# A nanobody on ribosome-binding factor A, side chain by side chain

The target is bacterial ribosome-binding factor A: MDYNRSDRVGDLLLELVSQLLMKEVSDPRIGAITLTGAEVSKDLRHAKIYFSILEGSEKKTQVASGLKSATGFIRGRVAKDLKLRFVPTIEFIYDETEDRARRIEDLLKQADVKKTT

The binder is a nanobody, numbered sequentially along its chain, and it starts as: QVQLVESGGGLVQAGGSLRLSCAASGFTSNFAYRAWYRQAPGKEREWVAAIYRFTGYTKYADSVKGRFTISRDNAKNTVYLQMNSLKPEDTAVYYCYVRSSRPYWGQGTQVTVSA

Structure prediction before any mutation:
């Protein structure tokens, strides 16, 4: 079975948390971000919510701090808006997918290896 | 059951264009992240382009920027890759990748660009 209860909770969290970050969280450290995924533990107690920064990665520590500060508010709203018996803990994780690809390209340009173009 | 089906690959001359499609079936939700990857023979799979559901923003690998465009049709649960000004080095199997709570990969579609 590819799609289980933890997957459903993850998708619900993504929808709600994305709306909260856009409409109700005003922490200036967060800035322009987007959510890219969520992983919820099988026991539904823990959630990792992945985010990307739309204007570059140099602000990731600042953004992560702002998101950590907002986590209590976010969990409180999740408890009210979703009909969950227990609200999972929430950890925000920077999604490094595009940054990893760019870092590899930069290293190749700096080394003695030929450029791919 | 979740299935991703890529289509639109084929053989094209350098300078030509192709449009890849990735249709999702068996899904009950829209994916937060949709992307294209590619893998040339003997090379590692590499990221090409992505589109984010919640913002609509797109990002591209430097090697394809300005030539490739990722787009979506949420009503059809489909993501597209428009590939213009194709070069022989774009020859690869192109894979659709989607994620929200877990990742899914398509089967791949071959793109071959002849000189």
């Amino acid at each position: 079975m590819d799609y289980n209860r933890s997957d459903r909770v993850g998708d619900l969290l993504l929808e709600l948390v994305s709306q909260l970050l856009m409409k109700e969280v005003s922490d200036p450290r967060i800035g322009a971000i987007t959510l890219t995924g969520a992983e919820v533990s099988k026991d539904l107690r823990h959630a990792k919510i992945y985010f990307s920064i739309l204007e570059g990665s140099e602000k990731k520590t600042q953004v992560a701090s702002g998101l950590k500060s907002a986590t209590g508010f976010i969990r409180g709203r999740v408890a009210k808006d979703l009909k969950l018996r227990f609200v999972p803990t929430i950890e925000f994780i920077y999604d490094e997918t595009e940054d990893r690809a760019r870092r590899i390209e930069d290293l190749l340009k700096q080394a003695d290896v030929k450029k791919t173009t | 059951q979740v299935q991703l089906v890529e289509s639109g690959g084929g053989l094209v001359q350098a300078g030509g264009s192709l449009r890849l499609s990735c249709a999702a079936s068996g899904f009950t939700s829209n994916f937060a992240y949709r992307a294209w990857y590619r893998q040339a023979p003997g090379k590692e799979r590499e990221w090409v382009a992505a589109i984010y559901r919640f913002t609509g923003y797109t990002k591209y690998a430097d090697s394809v920027k300005g030539r490739f465009t990722i787009s979506r049709d949420n009503a059809k649960n489909t993501v597209y890759l428009q590939m213009n000004s194709l070069k022989p080095e774009d020859t690869a199997v192109y894979y659709c990748y989607v994620r929200s709570s877990r990742p899914y990969w398509g089967q791949g579609t071959q793109v071959t660009v002849s000189a």

Every structure here is a computed model of target and binder together, and every binding outcome is a prediction drawn from such models, not a measurement.

## Charges and a tyrosine across the three CDRs

The first candidate carries two mutations, Arg53 to Leu in CDR2 and Arg99 to Tyr in CDR3. Its predicted affinity is far lower, and the starting design remains the template. There, Arg53 forms a salt bridge with the target's Glu15, while Arg99 forms one with Asp95 and hydrogen-bonds to Thr36. The variant's model is too uncertain to show what replaces these contacts. A likely reason for the loss is that two positive charges facing target acids disappear together.

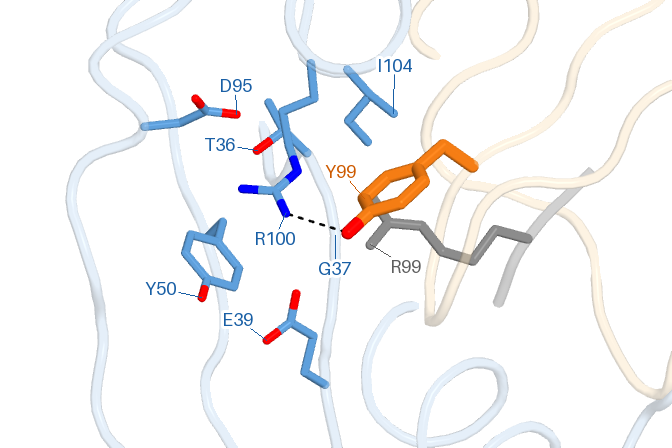
Arg99 to Tyr in CDR3, with the old side chain in gray, the new one in orange and target residues including Thr36, Glu39 and Asp95 in blue. Dashes in these pictures mark polar contacts in a single prediction; a bond that most other predictions lack is treated as absent in the text.

The next candidate combines Tyr33 to Phe in CDR1 with Arg102 to Leu in CDR3. It falls far behind in the prediction, so the template is unchanged. Tyr33 lies against the target's Thr36 and Glu98 and hydrogen-bonds to Glu98; Arg102 pairs with Asp7. Again the variant cannot be placed reliably. Leucine offers no charge to Asp7, which may be part of the problem, but the two mutations cannot be separated.

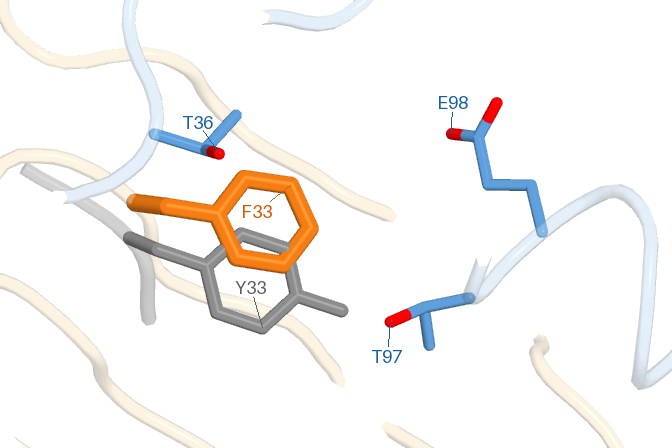
Tyr33 to Phe in CDR1, shown with target residues Thr36, Thr97 and Glu98.

## Position 59 and the CDR3 loop

Here a single mutation, Lys59 to Arg at the end of CDR2, comes out about level with the template in the prediction and is not carried forward. The lysine side chain hydrogen-bonds to the backbone of the target's Ile53. Arginine keeps that bond, adds one to the backbone of Leu54, and forms a salt bridge with Glu98. Elsewhere, Tyr52 loses its contact with Ser52. Since both side chains are positively charged, the swap may change too little to shift the overall balance.

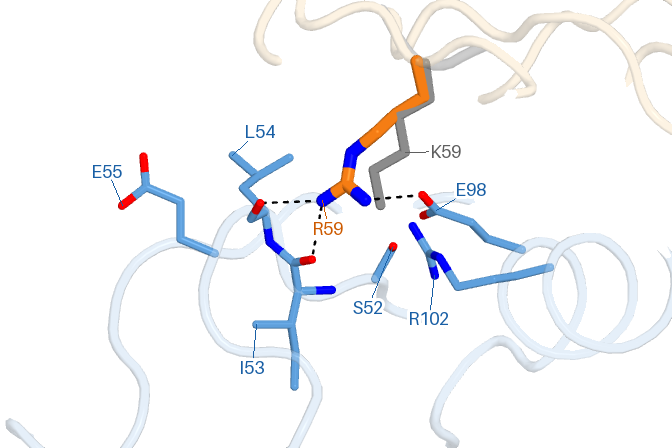
Lys59 to Arg in CDR2, shown with target residues Ile53, Leu54 and Glu98.

The same Lys59 to Arg now comes with Ser101 to Gly in CDR3. This pair outperforms the template in silico and becomes the new template. Arg59 makes much the same contacts as before. Ser101 had hydrogen-bonded to the target's Asp7, whereas Gly101 only grazes Ala38 and Glu39, and Arg99 loses its hydrogen bond to Thr36. Because Arg59 alone was neutral, the predicted gain appears only once glycine joins it. The contacts, fewer around CDR3, do not explain why.

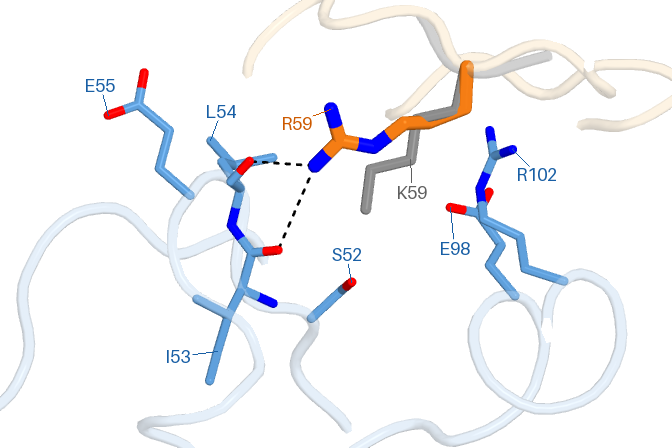
Lys59 to Arg in the candidate that also carries Ser101 to Gly, shown with target residues Ile53, Leu54 and Glu98.

## The CDR1 tyrosine and the CDR2 surface

Tyr33 to Leu is tried alone, and the predicted loss is large; the template stands. Tyr33 lies against the target's Thr36, and Leu33 still does, yet the binder as a whole shifts in its modelled position. Arg59 also loses its packing against Leu54. Leucine lacks both the aromatic ring and the hydroxyl of tyrosine, so it is probably a poor stand-in here even though it reaches the same neighbor.

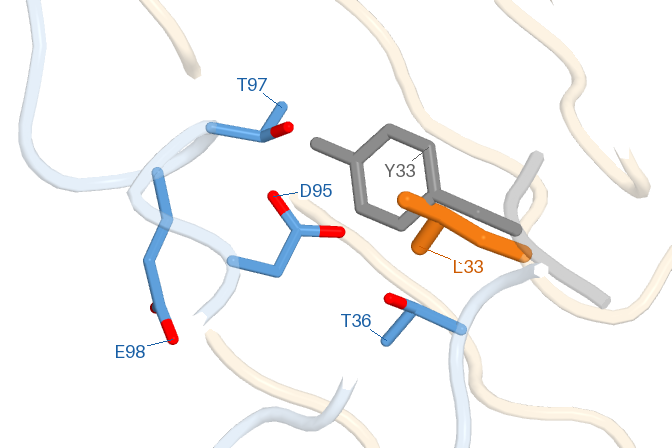
Tyr33 to Leu in CDR1, shown with target residues Thr36, Thr97 and Glu98.

Three mutations arrive together in the next candidate: Phe54 to Arg and Tyr57 to Asn in CDR2, and Tyr104 to Glu in CDR3. Predicted affinity drops steeply, and the template is kept. Phe54 nestles among the target's Leu14, Glu15, Ser18 and Leu35; Tyr57 covers Leu54; Tyr104 rests on Met1 and hydrogen-bonds to the backbone of Asp2. No dependable model of the variant exists to compare. A charged arginine is presumably ill suited to the partly greasy surface that Phe54 covers, though the blame cannot be divided.

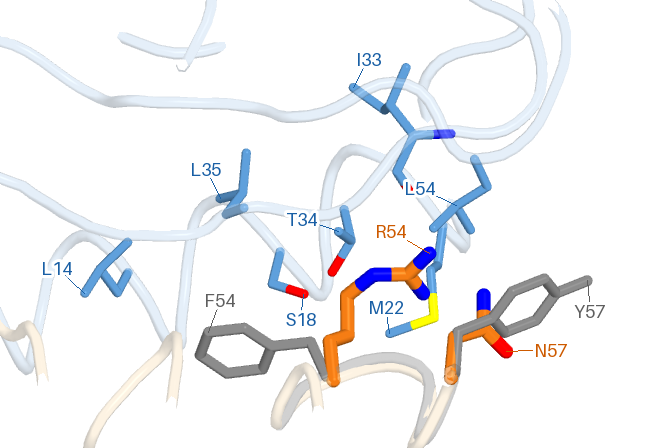
Phe54 to Arg and Tyr57 to Asn in CDR2, with the variant laid onto the earlier design's pose beside target residues Leu14, Leu35 and Leu54.

Another triple combines Tyr57 to Ser, Arg59 back to Lys, and Gly101 back to Ser. It comes out plainly behind in the prediction, leaving the template in place. Ser57 still meets the target's Leu54, and Lys59 keeps the salt bridge with Glu98 but gives up its contacts with Leu54. Ser101 regains its packing against Asp7. The thinner contact around Leu54 may contribute, but none of the three changes can be singled out.

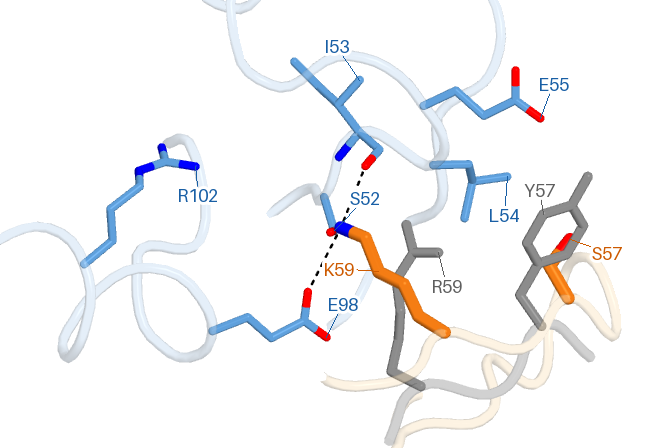
Arg59 to Lys and Tyr57 to Ser in CDR2, shown with target residues Ile53, Leu54 and Glu98.

## Arginines and aromatics

Arg59 to Thr is paired with Arg102 to Gly, and in silico the candidate underperforms badly; the template holds. Arg59 bridges to the target's Glu98. Arg102 bridges to Asp7 and also hydrogen-bonds to the backbone of Asp2. The modelled placement of the variant cannot be trusted, so its contacts say little. Losing two positive charges opposite acidic residues is a reasonable explanation.

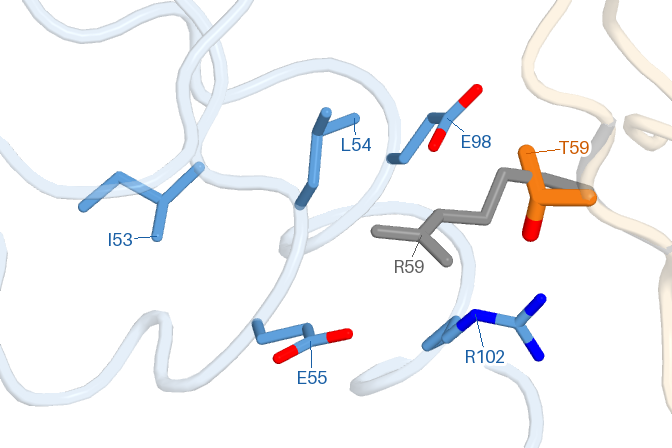
Arg59 to Thr in CDR2, with the variant laid onto the earlier design's pose beside target residues Ile53, Leu54 and Glu98.

The next pair is Phe27 to Ile in CDR1 and Arg53 to Thr in CDR2. Predicted affinity is again far lower, and the template does not change. Phe27 sits against the target's Tyr3, and Arg53 holds its salt bridge with Glu15. The variant's position is unresolved. Threonine, like leucine earlier at position 53, cannot supply the charge that Glu15 faces, although Ile27 may share the blame.

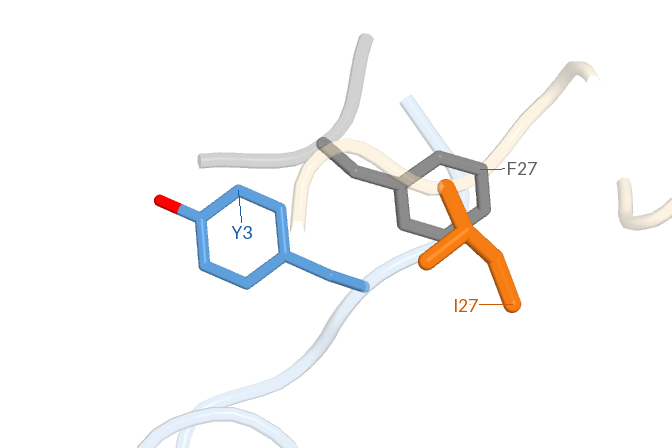
Phe27 to Ile in CDR1, shown with target residue Tyr3.

Two CDR2 aromatics change at once in the following candidate, Tyr52 to Leu and Phe54 to Met. The prediction puts it far behind the template, which remains. Tyr52 covers the target's Thr34, Thr36 and Leu54 and hydrogen-bonds to Ser52 and Glu98, while Phe54 fills its place by Leu14 and Leu35. How the variant sits is unclear. Both replacements are hydrophobic, so the loss suggests that greasiness alone does not replace the aromatic rings.

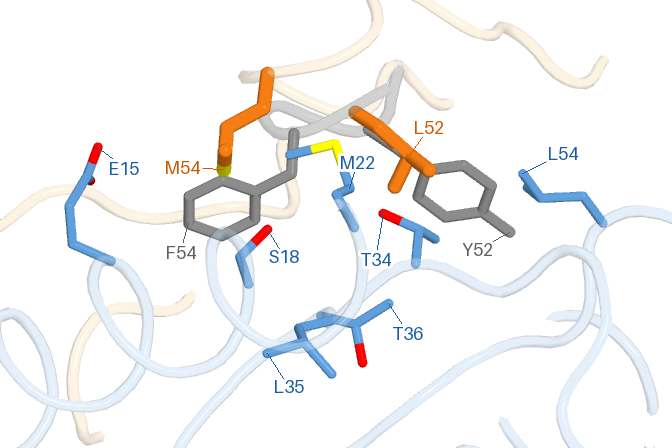
Tyr52 to Leu and Phe54 to Met in CDR2, with the variant laid onto the earlier design's pose beside target residues Thr34, Leu35 and Leu54.

## CDR3 and its neighbors

Ala32 to Ser in CDR1 joins Ser100 to Leu and Arg102 to His in CDR3. The outcome is a large predicted loss, with no change of template. Ala32 touches the target's Thr36, Ser100 pairs backbone to backbone with Ala38, and Arg102 engages Asp2 and Asp7. The model gives no reliable view of the new side chains. Histidine is mostly uncharged at neutral pH, so it is probably a weaker partner for Asp7, but the other two changes could matter as well.

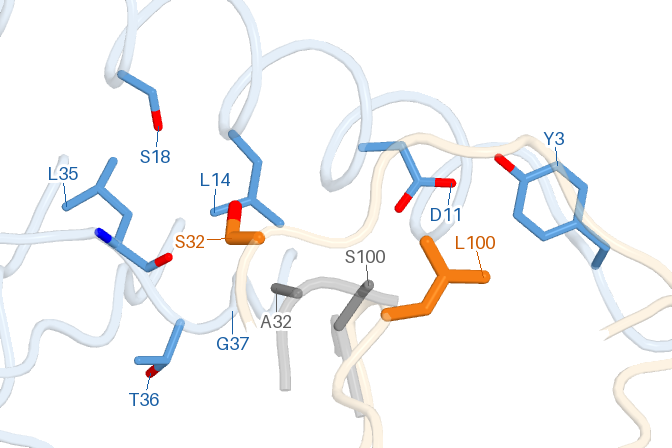
Ala32 to Ser in CDR1 and Ser100 to Leu in CDR3, shown with target residues Leu14, Thr36 and Gly37.

The next candidate brings Tyr57 to Ser in CDR2 together with Ser100 to Gly and Pro103 to Lys in CDR3. It comes out ahead in the prediction and takes over as the template. Ser57 now only skims the target's Leu54. Gly100 keeps the backbone pairing with Ala38, and Lys103 comes close to Glu39, where proline had no lasting contact. Gly101 gains a backbone hydrogen bond to Asp11, and Arg99 now lies against Gly37. A positive charge near Glu39 may help, but the gain belongs to the trio.

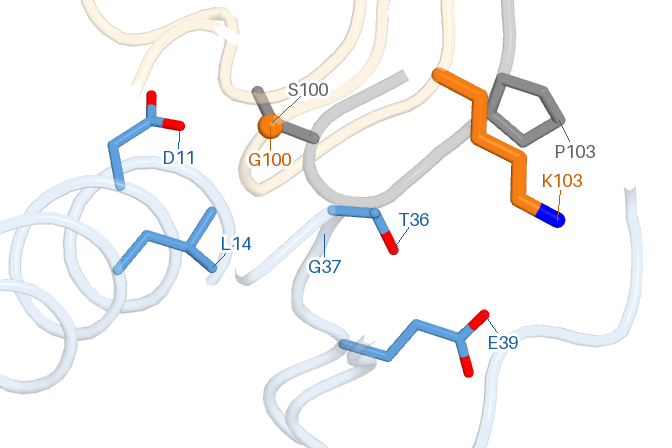
Ser100 to Gly and Pro103 to Lys in CDR3, shown with target residues Gly37 and Glu39.

Asn30 to Arg in CDR1 is now combined with Arg59 to Lys and Gly101 to Ser. Predicted affinity is essentially unchanged, and the template stays. Asn30 lies against the target's Asp11, but Arg30 finds no stable partner. Ser101 keeps the backbone hydrogen bond to Asp11 and adds side-chain hydrogen bonds to Asp11 and to the backbone of Asp7. Lys59 still bridges to Glu98, which may be why that swap is tolerated, although opposing effects could also be cancelling out.

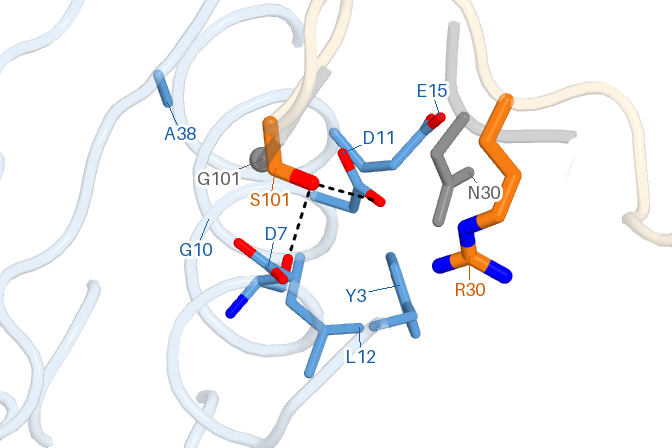
Gly101 to Ser in CDR3 and Asn30 to Arg in CDR1, shown with target residues Asp7, Gly10 and Asp11.

## Position 30 and the edges of CDR1

Asn30 to Glu, on its own, gives a predicted gain and becomes the new template. Glu30 loses the contact that Asn30 had with the target's Asp11 and makes no steady one in its place. Meanwhile, framework residues Val2 and Leu4 settle against Met1, and Val2 also reaches Tyr3. The improvement therefore accompanies changes at a distance, and the contacts do not show how glutamate would bring them about.

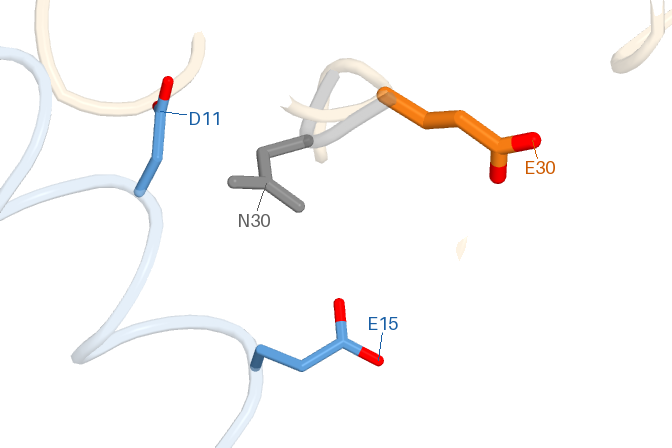
Asn30 to Glu in CDR1, shown with target residues Asp11 and Glu15.

Gly26 to Trp and Ser29 to Asp in CDR1 come with Gly100 to Tyr in CDR3. This candidate lands far below the template in predicted affinity, and the template is retained. Gly26 brushes the target's Tyr3, Ser29 rests on Asp11, and Gly100 pairs through its backbone with Ala38. The variant has no well-defined modelled placement. Large aromatics replacing two glycines could well crowd the interface, though Asp29 cannot be excluded as a cause.

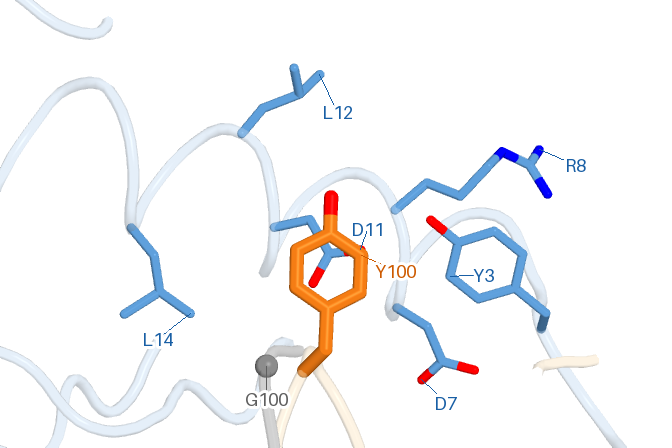
Gly100 to Tyr in CDR3, with the variant laid onto the earlier design's pose beside target residues Tyr3, Asp11 and Leu14.

## The CDR3 glycine and the CDR2 tyrosine

Gly101 to Pro is a single mutation, and it is predicted to bind far worse; the template stays put. Gly101 has a backbone hydrogen bond to the target's Asp11. Pro101 packs against Asp7 and Asp11 without that bond, the binder shifts, and Val2 and Leu4 lose their contacts with Met1. Proline is much more rigid than glycine, which may prevent the loop from keeping its shape.

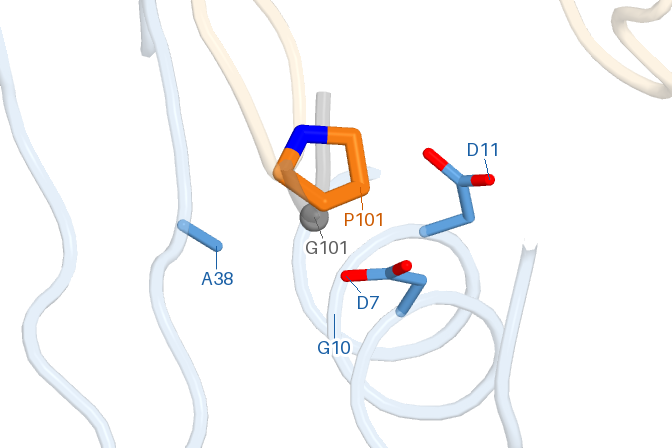
Gly101 to Pro in CDR3, shown with target residues Asp7, Asp11 and Ala38.

Tyr52 to Arg, also alone, underperforms by a wide margin in silico, so the template is kept. Tyr52 lies across the target's Thr34 and Thr36 and hydrogen-bonds to Glu98. Arg52 gains a salt bridge with Glu98 and a hydrogen bond to Ser52 but gives up Thr36. Contacts with Met1 and Tyr3 at the far end of the interface also go. The new charge pair apparently does not make up for the lost aromatic ring.

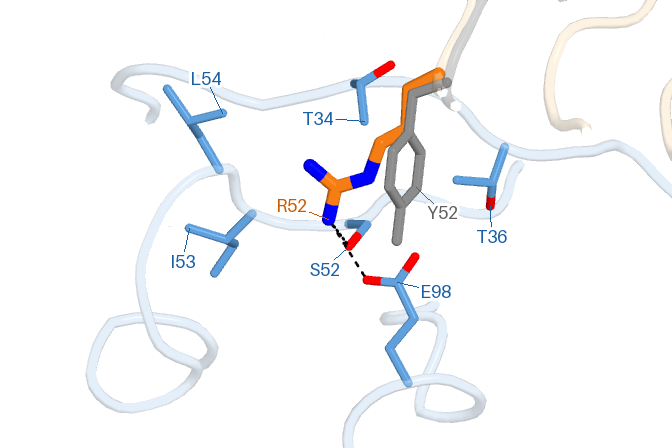
Tyr52 to Arg in CDR2, shown with target residues Thr34, Thr36, Ser52 and Glu98.

Gly101 to Asn is another single mutation, and it too lies far behind in the prediction, leaving the template as it was. Asn101 hydrogen-bonds through its side chain to the target's Asp11 and to the backbone of Asp7, but glycine's backbone bond to Asp11 is gone. Val2 and Leu4 again lose Met1. Even a modest side chain may be too much here, despite the polar contacts it gains.

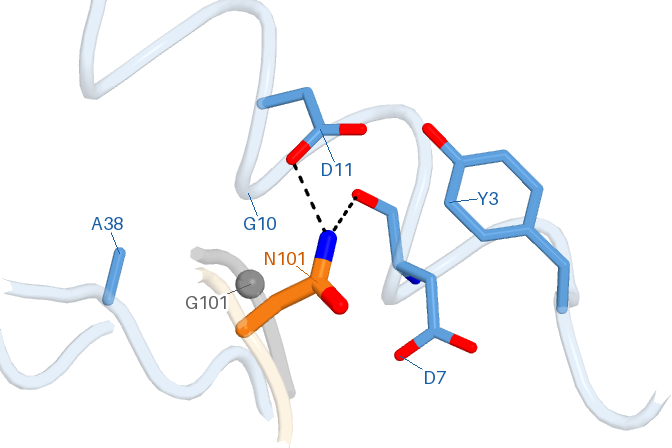
Gly101 to Asn in CDR3, shown with target residues Asp7, Asp11 and Ala38.

## The resulting binder

The best design is the template that Asn30 to Glu produced. It differs from the start by Asn30 to Glu, Tyr57 to Ser, Lys59 to Arg, Ser100 to Gly, Ser101 to Gly and Pro103 to Lys, and its predicted affinity is far higher than the starting design's: QVQLVESGGGLVQAGGSLRLSCAASGFTSEFAYRAWYRQAPGKEREWVAAIYRFTGSTRYADSVKGRFTISRDNAKNTVYLQMNSLKPEDTAVYYCYVRGGRKYWGQGTQVTVSA

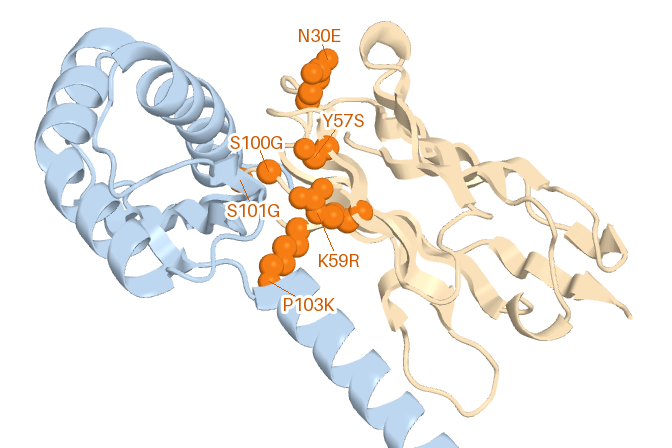
The whole final complex, with the target in pale blue, the binder in pale orange and the side chains that differ from the start as orange spheres.

## What this target wants from a binder

The predictions favor positive charge opposite the target's acids. Arg53 faces Glu15, Arg99 faces Glu39 and Asp95, and Arg102 faces Asp2 and Asp7. Every candidate that replaced one of them fell far behind, though always with another mutation present. At position 59, arginine and lysine both reach Glu98, and neither has a clear advantage; threonine was tried only alongside the loss of Arg102.

They also favor aromatic side chains in the middle of the interface. Tyr52 and Tyr33 have the firmest support, because Arg52 and Leu33 each failed alone in the prediction. Phe54, set between Leu14 and Leu35, looks equally important, but its replacements were tested only in company.

In CDR3, position 100 seems to want a small residue that preserves the backbone pairing with Ala38. Position 101 favors glycine: proline and asparagine alone were both costly in the prediction, while serine gave mixed results in combinations. Glutamate at position 30 is favored for reasons the contacts do not reveal, and the merits of Ser57 and Lys103 remain entangled with each other and with Gly100.

What to avoid, then, is removing the arginines that face acids, trading the central aromatics for aliphatic or charged side chains, and adding bulk or rigidity at the CDR3 glycines. Nor should a new contact be taken as a gain in itself: Arg52 and Asn101 both made new polar contacts and were still predicted to bind far worse.